# Side-chain substitutions in a nanobody against a bacterial isomerase

The site on 5-carboxymethyl-2-hydroxymuconate isomerase from Paracoccaceae poses a problem of mixed chemistry. Its largely helical surface sets small nonpolar side chains among carboxylates and arginines, so a binder must cover the former without stranding the charges away from water or polar partners. All structures and binding effects described here are inferred by computation, not observed in experiments.

Target sequence: MPHIVLEHGGLDQPLHPLMQALAEAVAAHPAVPRDAVKVRAHRVDYLLLSGEPSFAHVTLRLMDTRGADQHSELADAVMEVLRRDLPETCALCVETVAIPKASFRKR

Starting nanobody (VHH) sequence: QVQLQESGGGSVQAGGSLTLSCAASGYISNALFSGWFRQAPGKENEGVAAIFSRSGYTTYADSVKGRFTISRDNAKDTVYLRMNSLKPEDTAIYYCASLILDPETGSWYYYWGQGTQVTVSS

Folding the sequences together gives this model.
């Protein structure tokens, strides 16, 4: 159950196409069910950056049953989307976080 | 517009090999990823293998790891799926697909081939 959490600021473009590309890039992995990917975006109003006019930070939340190689593979896929869809001046970060399966509940 | 054309399908005995090709009419090097998907009768479409354009990273379904290899030839705008040690369970229509950025709209679009049949007899 991958969750893609996009935190962003200083961008002037609509983000729904970016969110679609993020979801599709993660779902391209054969071990990821295509209907399991969730994407949400949070705009941040106050930024202090090292000269960059904008940023995008993706936290990719993955069940702890996935190994480190899948974390790296999926992070690379997310970064490819960000580099293609966002301005070259945008600061970009991707990280992964393990979700403890034993305490996770969903419907 | 990008058009994808599969070739290389056919009938083989279990244990045999086939190589599928997916030729693009342009822009496959601009894809985020290209991949192979398959659909057996009465089953849902499932991912088989994908290759990411920038990193060259490949991923495979567990059911095909060690038997199938995806690769690209950027000079020919072609993606390949080499299938070895084929099993009857591999029988399906195989589709290639690429997620490609349209530079005019800034939007990502899937492009699909029409499919090629692979039949593996026991």
């Amino acid at each position: 159950m991958p969750h893609i959490v996009l935190e962003h600021g200083g961008l002037d473009q609509p983000l729904h196409p970016l969110m679609q590309a993020l979801a599709e890039a993660v779902a391209a992995h054969p071990a990821v069910p295509r209907d399991a990917v969730k994407v949400r975006a949070h705009r941040v109003d106050y930024l202090l950056l090292s000269g960059e006019p904008s940023f995008a930070h993706v936290t990719l939340r993955l069940m702890d049953t996935r190994g480190a190689d899948q974390h790296s593979e999926l992070a690379d896929a997310v970064m490819e989307v960000l580099r293609r869809d966002l301005p070259e001046t945008c600061a970009l970060c991707v990280e992964t976080v393990a979700i403890p399966k034993a305490s996770f509940r969903k419907r | 517009q990008v058009q994808l054309q599969e070739s290389g399908g056919g009938s083989v005995q279990a244990g045999g090999s086939l190589t599928l090709s997916c030729a693009a009419s342009g822009y496959i090097s601009n894809a985020l990823f290209s991949g192979w998907f398959r659909q057996a009768p009465g089953k849902e479409n499932e991912g088989v293998a994908a290759i990411f354009s920038r990193s060259g990273y490949t991923t495979y379904a567990d059911s095909v790891k060690g038997r199938f290899t995806i690769s690209r030839d950027n000079a020919k705008d072609t993606v390949y799926l080499r299938m070895n040690s084929l099993k009857p369970e591999d029988t399906a229509i195989y589709y290639c697909a690429s997620l490609i950025l349209d530079p005019e709209t800034g939007s990502w679009y899937y492009y699909w081939g029409q499919g090629t049949q692979v039949t593996v007899s026991s």

Numbering is sequential along each chain, not by an antibody scheme. Residues belong to the nanobody unless assigned to the target. Each step modifies the template, the best design so far, and is compared with it.

## Step 1. Positions 30, 55 and 57

With histidine in place of Asn30 in CDR1, and glycine in place of Ser55 and serine in place of Tyr57 in CDR2, predicted binding is weaker. In the template, the Asn30 backbone hydrogen-bonds to target Arg84, Ser55 bonds to target Glu80, and Tyr57 rests against target Glu73. The variant cannot be placed reliably, and no single substitution can be blamed.

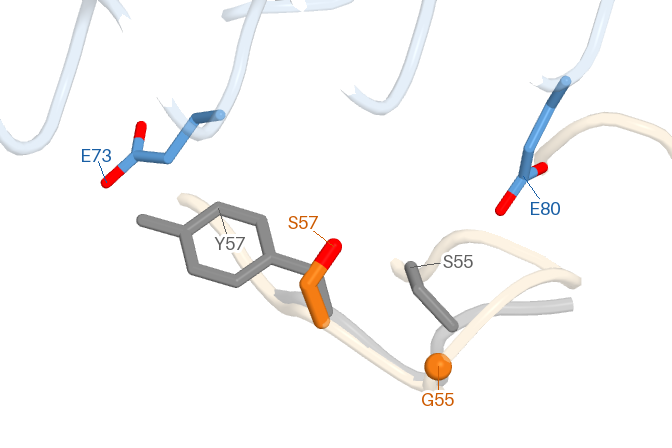
Serine in place of Tyr57 and glycine in place of Ser55, overlaid on the template pose near target Glu73 and Glu80, with old side chains gray, new ones orange and target residues blue. Dashes in these pictures mark polar contacts in a single prediction; only those that persist from model to model count as bonds in the text.

## Step 2. Position 52

Leucine in place of Phe52 in CDR2 is disfavored by the calculation. The ring lies against target Ala77 and Glu80, whereas the leucine variant has no dependable binding geometry. A broad aromatic face may cover this helix better than a smaller, branched group.

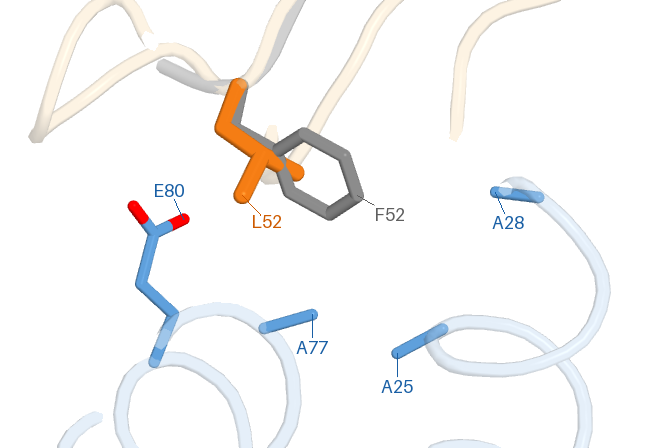
Leucine in place of Phe52, overlaid on the template pose near target Ala77 and Glu80.

## Step 3. Positions 33, 107 and 110

With tyrosine in place of both Phe33 (CDR1) and Ser107 (CDR3), and tryptophan in place of Tyr110 (CDR3), predicted affinity decreases. Originally Phe33 meets target Ala28, Tyr110 meets target Glu24, and Ser107 has no consistent partner. All three side chains grow, so crowding is plausible, but the variant's placement is uncertain.

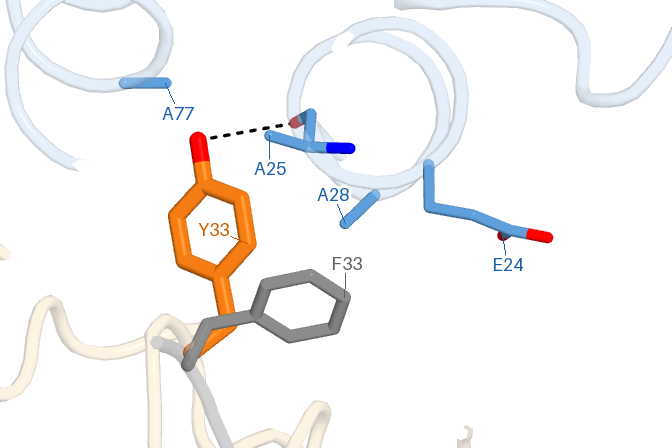
Tyrosine in place of Phe33, near target Glu24, Ala25 and Ala28.

## Step 4. Position 59

Valine in place of Thr59 in CDR2 makes predicted binding much stronger, and this variant becomes the template. Threonine contacts target His29, while valine also reaches target Pro30. Exchanging a hydroxyl for a methyl probably makes burial against these rings less costly. Elsewhere, Trp108 gains contact with target Gln20, Ala31 loses its backbone bond to target Arg84, and Tyr57 leaves target Glu73.

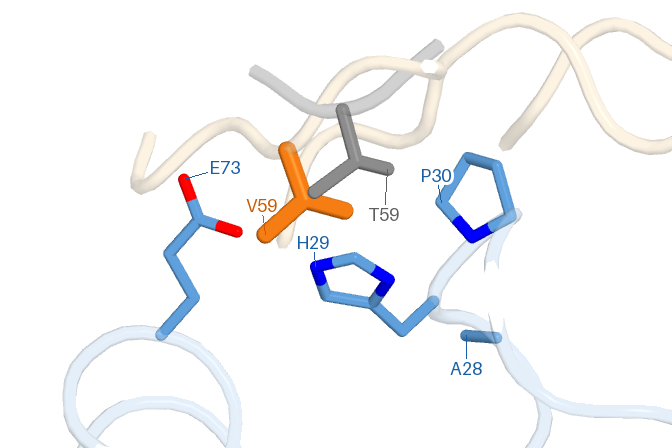
Valine in place of Thr59, near target His29 and Pro30.

## Step 5. Positions 54 and 59

The design with glutamate in place of Arg54 (CDR2) and leucine in place of Val59 is predicted to bind better, and both are retained. Arg54 lies against target Arg84, which glutamate only grazes, so charge repulsion may be relieved. The longer leucine keeps target His29 and trades target Pro30 for Glu73. Either substitution could supply the gain.

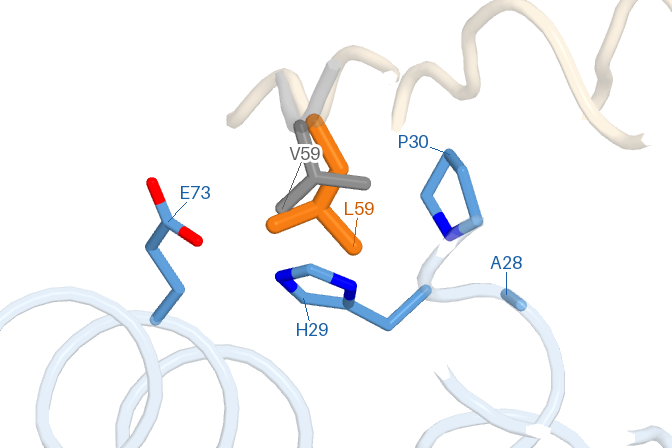
Leucine in place of Val59, near target His29, Pro30 and Glu73.

## Step 6. Positions 99, 106 and 110

In CDR3, glycine in place of Leu99, aspartate in place of Gly106 and phenylalanine in place of Tyr110 have a strongly negative predicted effect. Target Glu24 loses its packing with Leu99 and Tyr110 and its hydrogen bond to the latter, a likely cost. Phe110 meets target Arg34 instead, and position 106 still only brushes target Pro17.

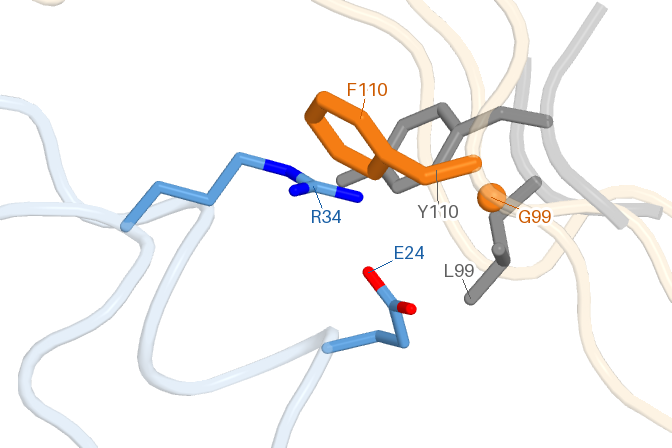
Phenylalanine in place of Tyr110 and glycine in place of Leu99, near target Glu24 and Arg34.

## Step 7. Positions 32, 108 and 110

With serine in place of Leu32 (CDR1), glutamate in place of Trp108 (CDR3) and histidine in place of Tyr110, predicted affinity decreases sharply. In the template, Leu32 covers target Ala21 and Val81, Trp108 spans target Gln20, Ala21 and Arg84, and Tyr110 bonds to target Glu24. No reliable complex emerges, perhaps because so much nonpolar surface is removed.

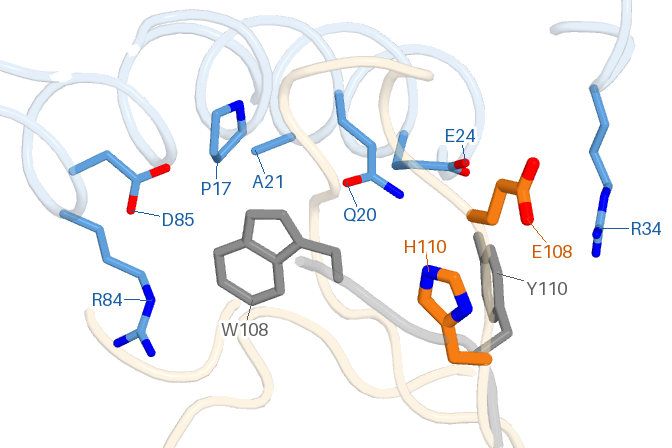
Glutamate in place of Trp108 and histidine in place of Tyr110, overlaid on the template pose near target Gln20, Ala21 and Glu24.

## Step 8. Position 59

Glutamine in place of Leu59 is strongly disfavored by the calculation. It keeps contact with target His29 but replaces packing against target Glu73 with a hydrogen bond to that residue's backbone, while Tyr57 loses its bond to target Asp76. The new bond apparently does not repay the cost of taking an amide out of water.

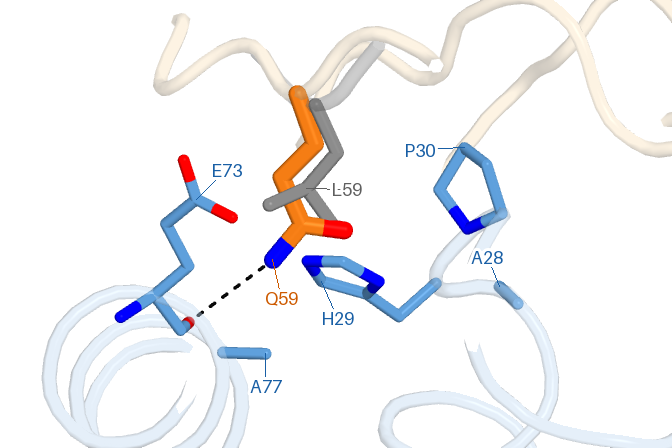
Glutamine in place of Leu59, near target His29 and Glu73.

## Step 9. Positions 31, 106 and 107

With proline in place of Ala31 (CDR1), leucine in place of Gly106 and valine in place of Ser107, predicted affinity increases, and all three enter the template. Two glancing contacts firm up: the Pro31 backbone hydrogen-bonds to target Arg84, and Leu106 settles against target Pro17. Position 107 still only skims target Gln20. Loop stiffening and added nonpolar contact may both contribute.

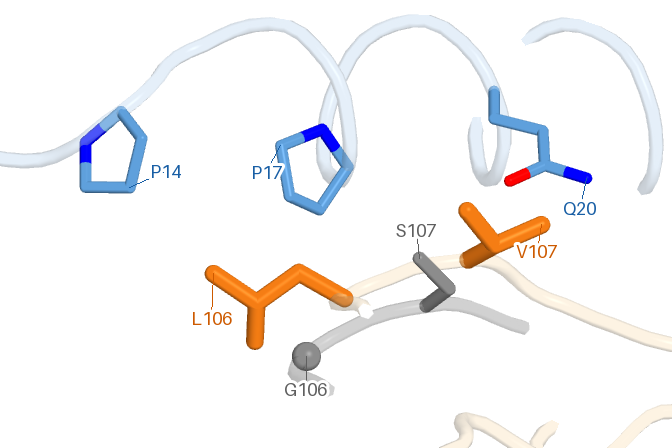
Leucine in place of Gly106 and valine in place of Ser107, near target Pro17 and Gln20.

## Step 10. Positions 52 and 55

Tyrosine in place of Phe52 and valine in place of Ser55 make predicted binding much weaker. Tyr52 keeps the ring contacts and adds a bond to the target Ala25 backbone. Val55 meets target Glu80 through packing and a backbone bond, but lacks serine's bonding hydroxyl. Burying one hydroxyl and removing another may be costly, and Pro31 also loses its bond to target Arg84.

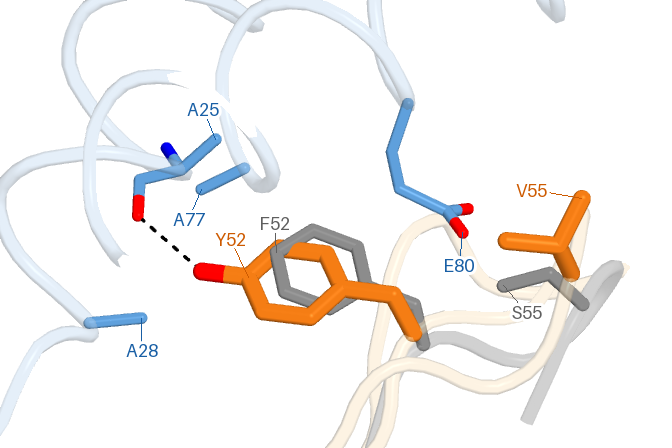
Tyrosine in place of Phe52 and valine in place of Ser55, near target Ala25 and Glu80.

## Step 11. Positions 31, 59 and 107

The variant with isoleucine in place of Pro31 and threonine in place of both Leu59 and Val107 is predicted to bind far worse. Leu59 touches target Ala28, His29 and Glu73, of which threonine keeps only the histidine. Positions 30 and 31 lose their backbone bonds to target Arg84, and position 107 stays peripheral. Step 4 makes Thr59 the likeliest cause.

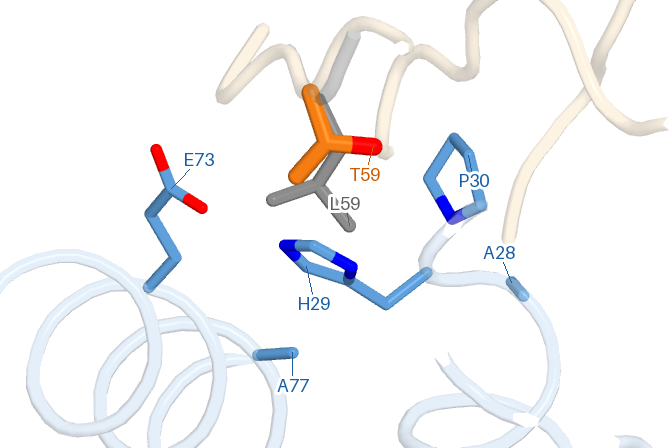
Threonine in place of Leu59, near target Ala28, His29 and Glu73.

## Step 12. Positions 57, 59 and 106

For tryptophan in place of Tyr57, methionine in place of Leu59 and isoleucine in place of Leu106, the predicted effect is strongly negative. Trp57 packs more broadly but forfeits tyrosine's hydrogen bonds to target Glu73 and Asp76. Met59 loses target Glu73, while Ile106 keeps target Pro17. Tyr110 also loses its bonds to target Glu24 and Arg34, so the cost may be distributed.

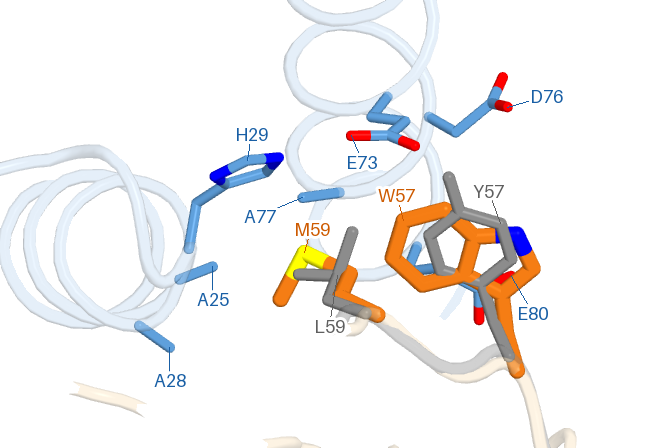
Tryptophan in place of Tyr57 and methionine in place of Leu59, near target His29, Glu73 and Asp76.

## Step 13. Positions 32 and 59

With threonine in place of Leu32 and valine in place of Leu59, predicted affinity decreases greatly. The variant has no trustworthy pose. Both side chains shorten, which may leave target Ala21 and Val81 poorly covered by position 32 and put target Glu73 beyond the reach of position 59.

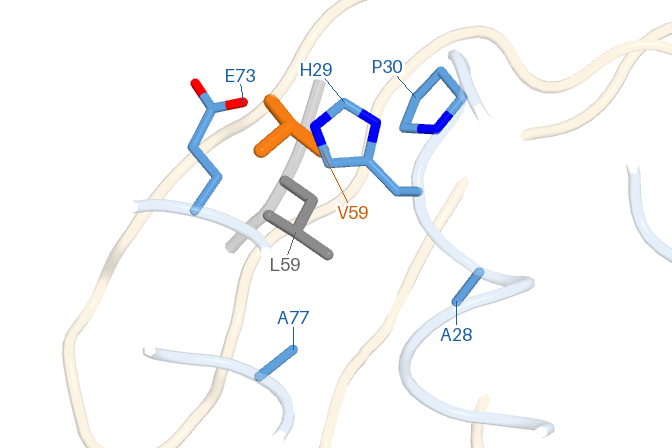
Valine in place of Leu59, near target Ala28, His29 and Glu73.

## Step 14. Position 57

Isoleucine in place of Tyr57 leaves predicted binding about the same, so tyrosine stays. Ile57 touches target Asp76 without tyrosine's hydrogen bonds, and the salt bridge from Lys65 to target Glu73 disappears. New backbone bonds from Ser53 and Glu54 to target Glu80 may compensate.

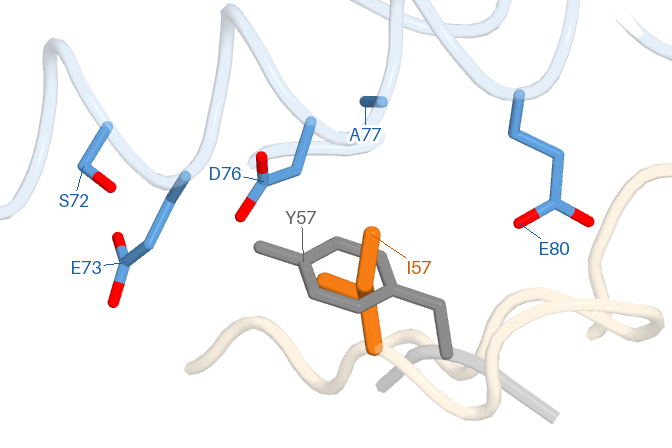
Isoleucine in place of Tyr57, near target Glu73, Asp76 and Glu80.

## Step 15. Positions 31, 52 and 57

Valine in place of Pro31, tyrosine in place of Phe52 and arginine in place of Tyr57 are together strongly disfavored by the calculation. Val31 keeps the backbone bond to target Arg84, and Arg57 trades tyrosine's hydrogen bonds for a salt bridge to target Asp76. Tyr52 again bonds to the target Ala25 backbone. Its hydroxyl may suit this alanine-rich patch poorly, though it is never tested alone.

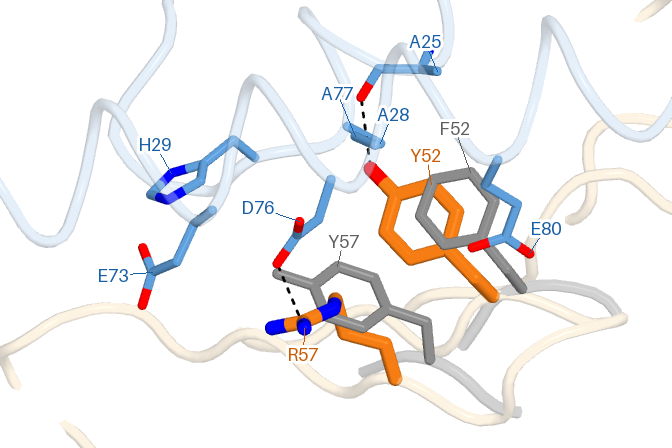
Tyrosine in place of Phe52 and arginine in place of Tyr57, near target Ala25 and Asp76.

## Step 16. Position 31

With isoleucine in place of Pro31, predicted affinity is essentially unchanged, and the template stands. The bond from position 31 to target Arg84 persists, although that from Asn30 is lost. Contact through the backbone probably explains this tolerance.

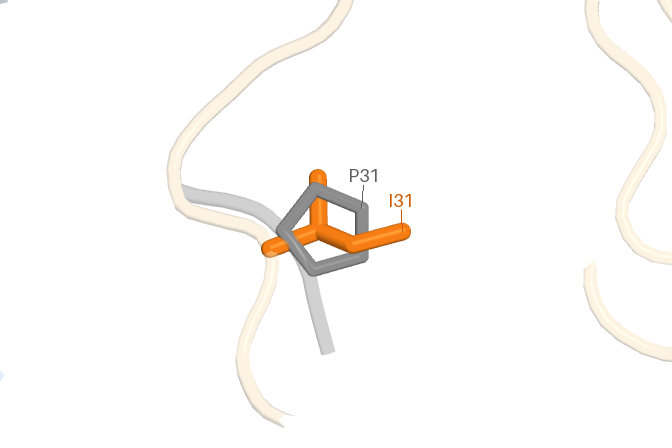
Isoleucine in place of Pro31, with no target residue near enough to draw.

## Step 17. Positions 33 and 59

Aspartate in place of Phe33 and glycine in place of Leu59 give far weaker predicted binding. The original side chains both meet target Ala28, and Phe33 also covers target Glu24. The variant's placement is unresolved, but lost packing and repulsion between carboxylates are plausible causes.

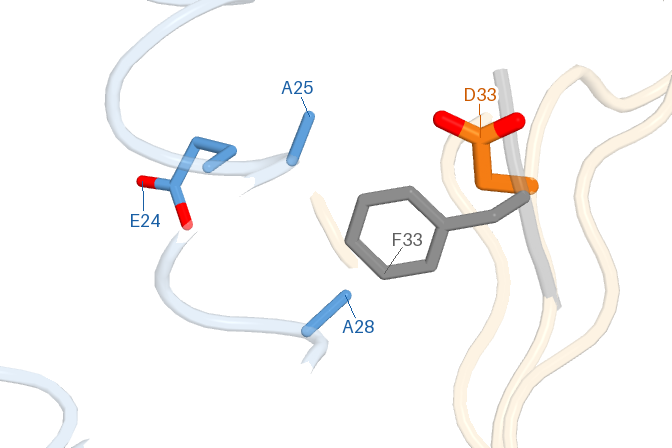
Aspartate in place of Phe33, overlaid on the template pose near target Glu24 and Ala28.

## Step 18. Position 107

Isoleucine in place of Val107 has a roughly neutral predicted effect and is not retained. Both residues merely graze target Gln20, so the extra carbon presumably finds little to cover.

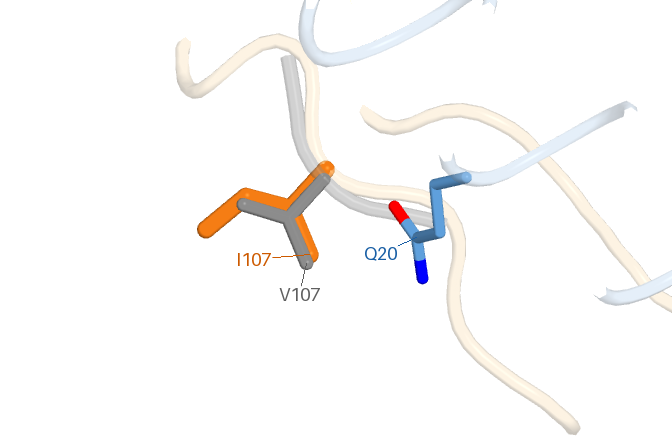
Isoleucine in place of Val107, near target Gln20.

## Step 19. Positions 32 and 110

With phenylalanine in place of both Leu32 and Tyr110, the design is predicted to bind much worse. Phe32 keeps target Val81 but shifts from target Ala21 toward Glu80 and Arg84, possibly explaining why Asn30 and Pro31 lose their bonds to that arginine. Lacking a hydroxyl, Phe110 loses the bonds to target Glu24 and Arg34 and rests only against the latter.

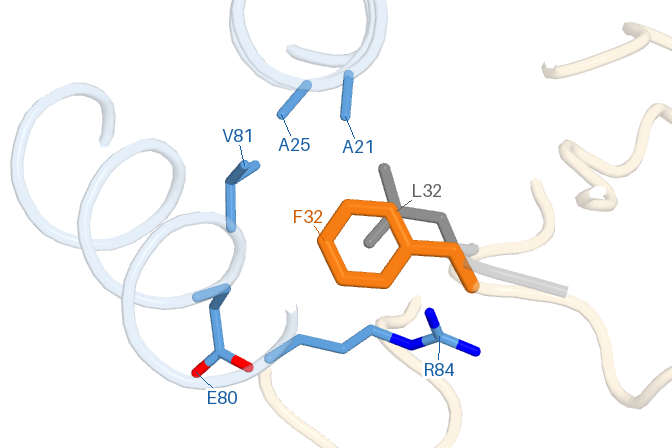
Phenylalanine in place of Leu32, near target Ala21, Val81 and Arg84.

## The final design and the site's preferences

The best design is the template from step 9, with predicted binding much stronger than at the start and a confidently modelled interface. It carries Pro31, Glu54, Leu59, Leu106 and Val107.

Final sequence: QVQLQESGGGSVQAGGSLTLSCAASGYISNPLFSGWFRQAPGKENEGVAAIFSESGYTLYADSVKGRFTISRDNAKDTVYLRMNSLKPEDTAIYYCASLILDPETLVWYYYWGQGTQVTVSS

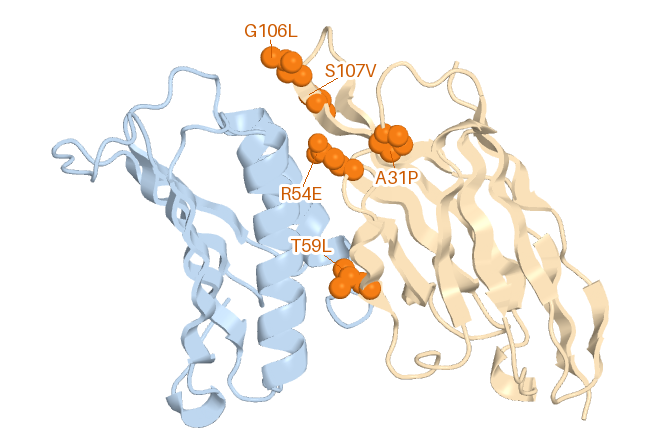
The final complex, with the target pale blue, the nanobody pale orange and side chains that differ from the start as orange spheres.

The predictions most clearly favor a branched nonpolar side chain at position 59, beside target His29, and phenylalanine over leucine at position 52, against target Ala77 and Glu80. Combined substitutions suggest keeping Leu32, Phe33, Leu99 and Trp108 as nonpolar cover for the helices, along with the hydroxyls of Ser55 and Tyr110 for target Glu80 and Glu24. Removing positive charge near target Arg84 and placing leucine against target Pro17 may also help, while positions 31, 57 and 107 each tolerate isoleucine.

The predictions disfavor threonine or glutamine at position 59, and combinations that shrink the nonpolar core or include tyrosine at position 52. An added hydrogen bond or salt bridge does not by itself signal stronger predicted binding at this site.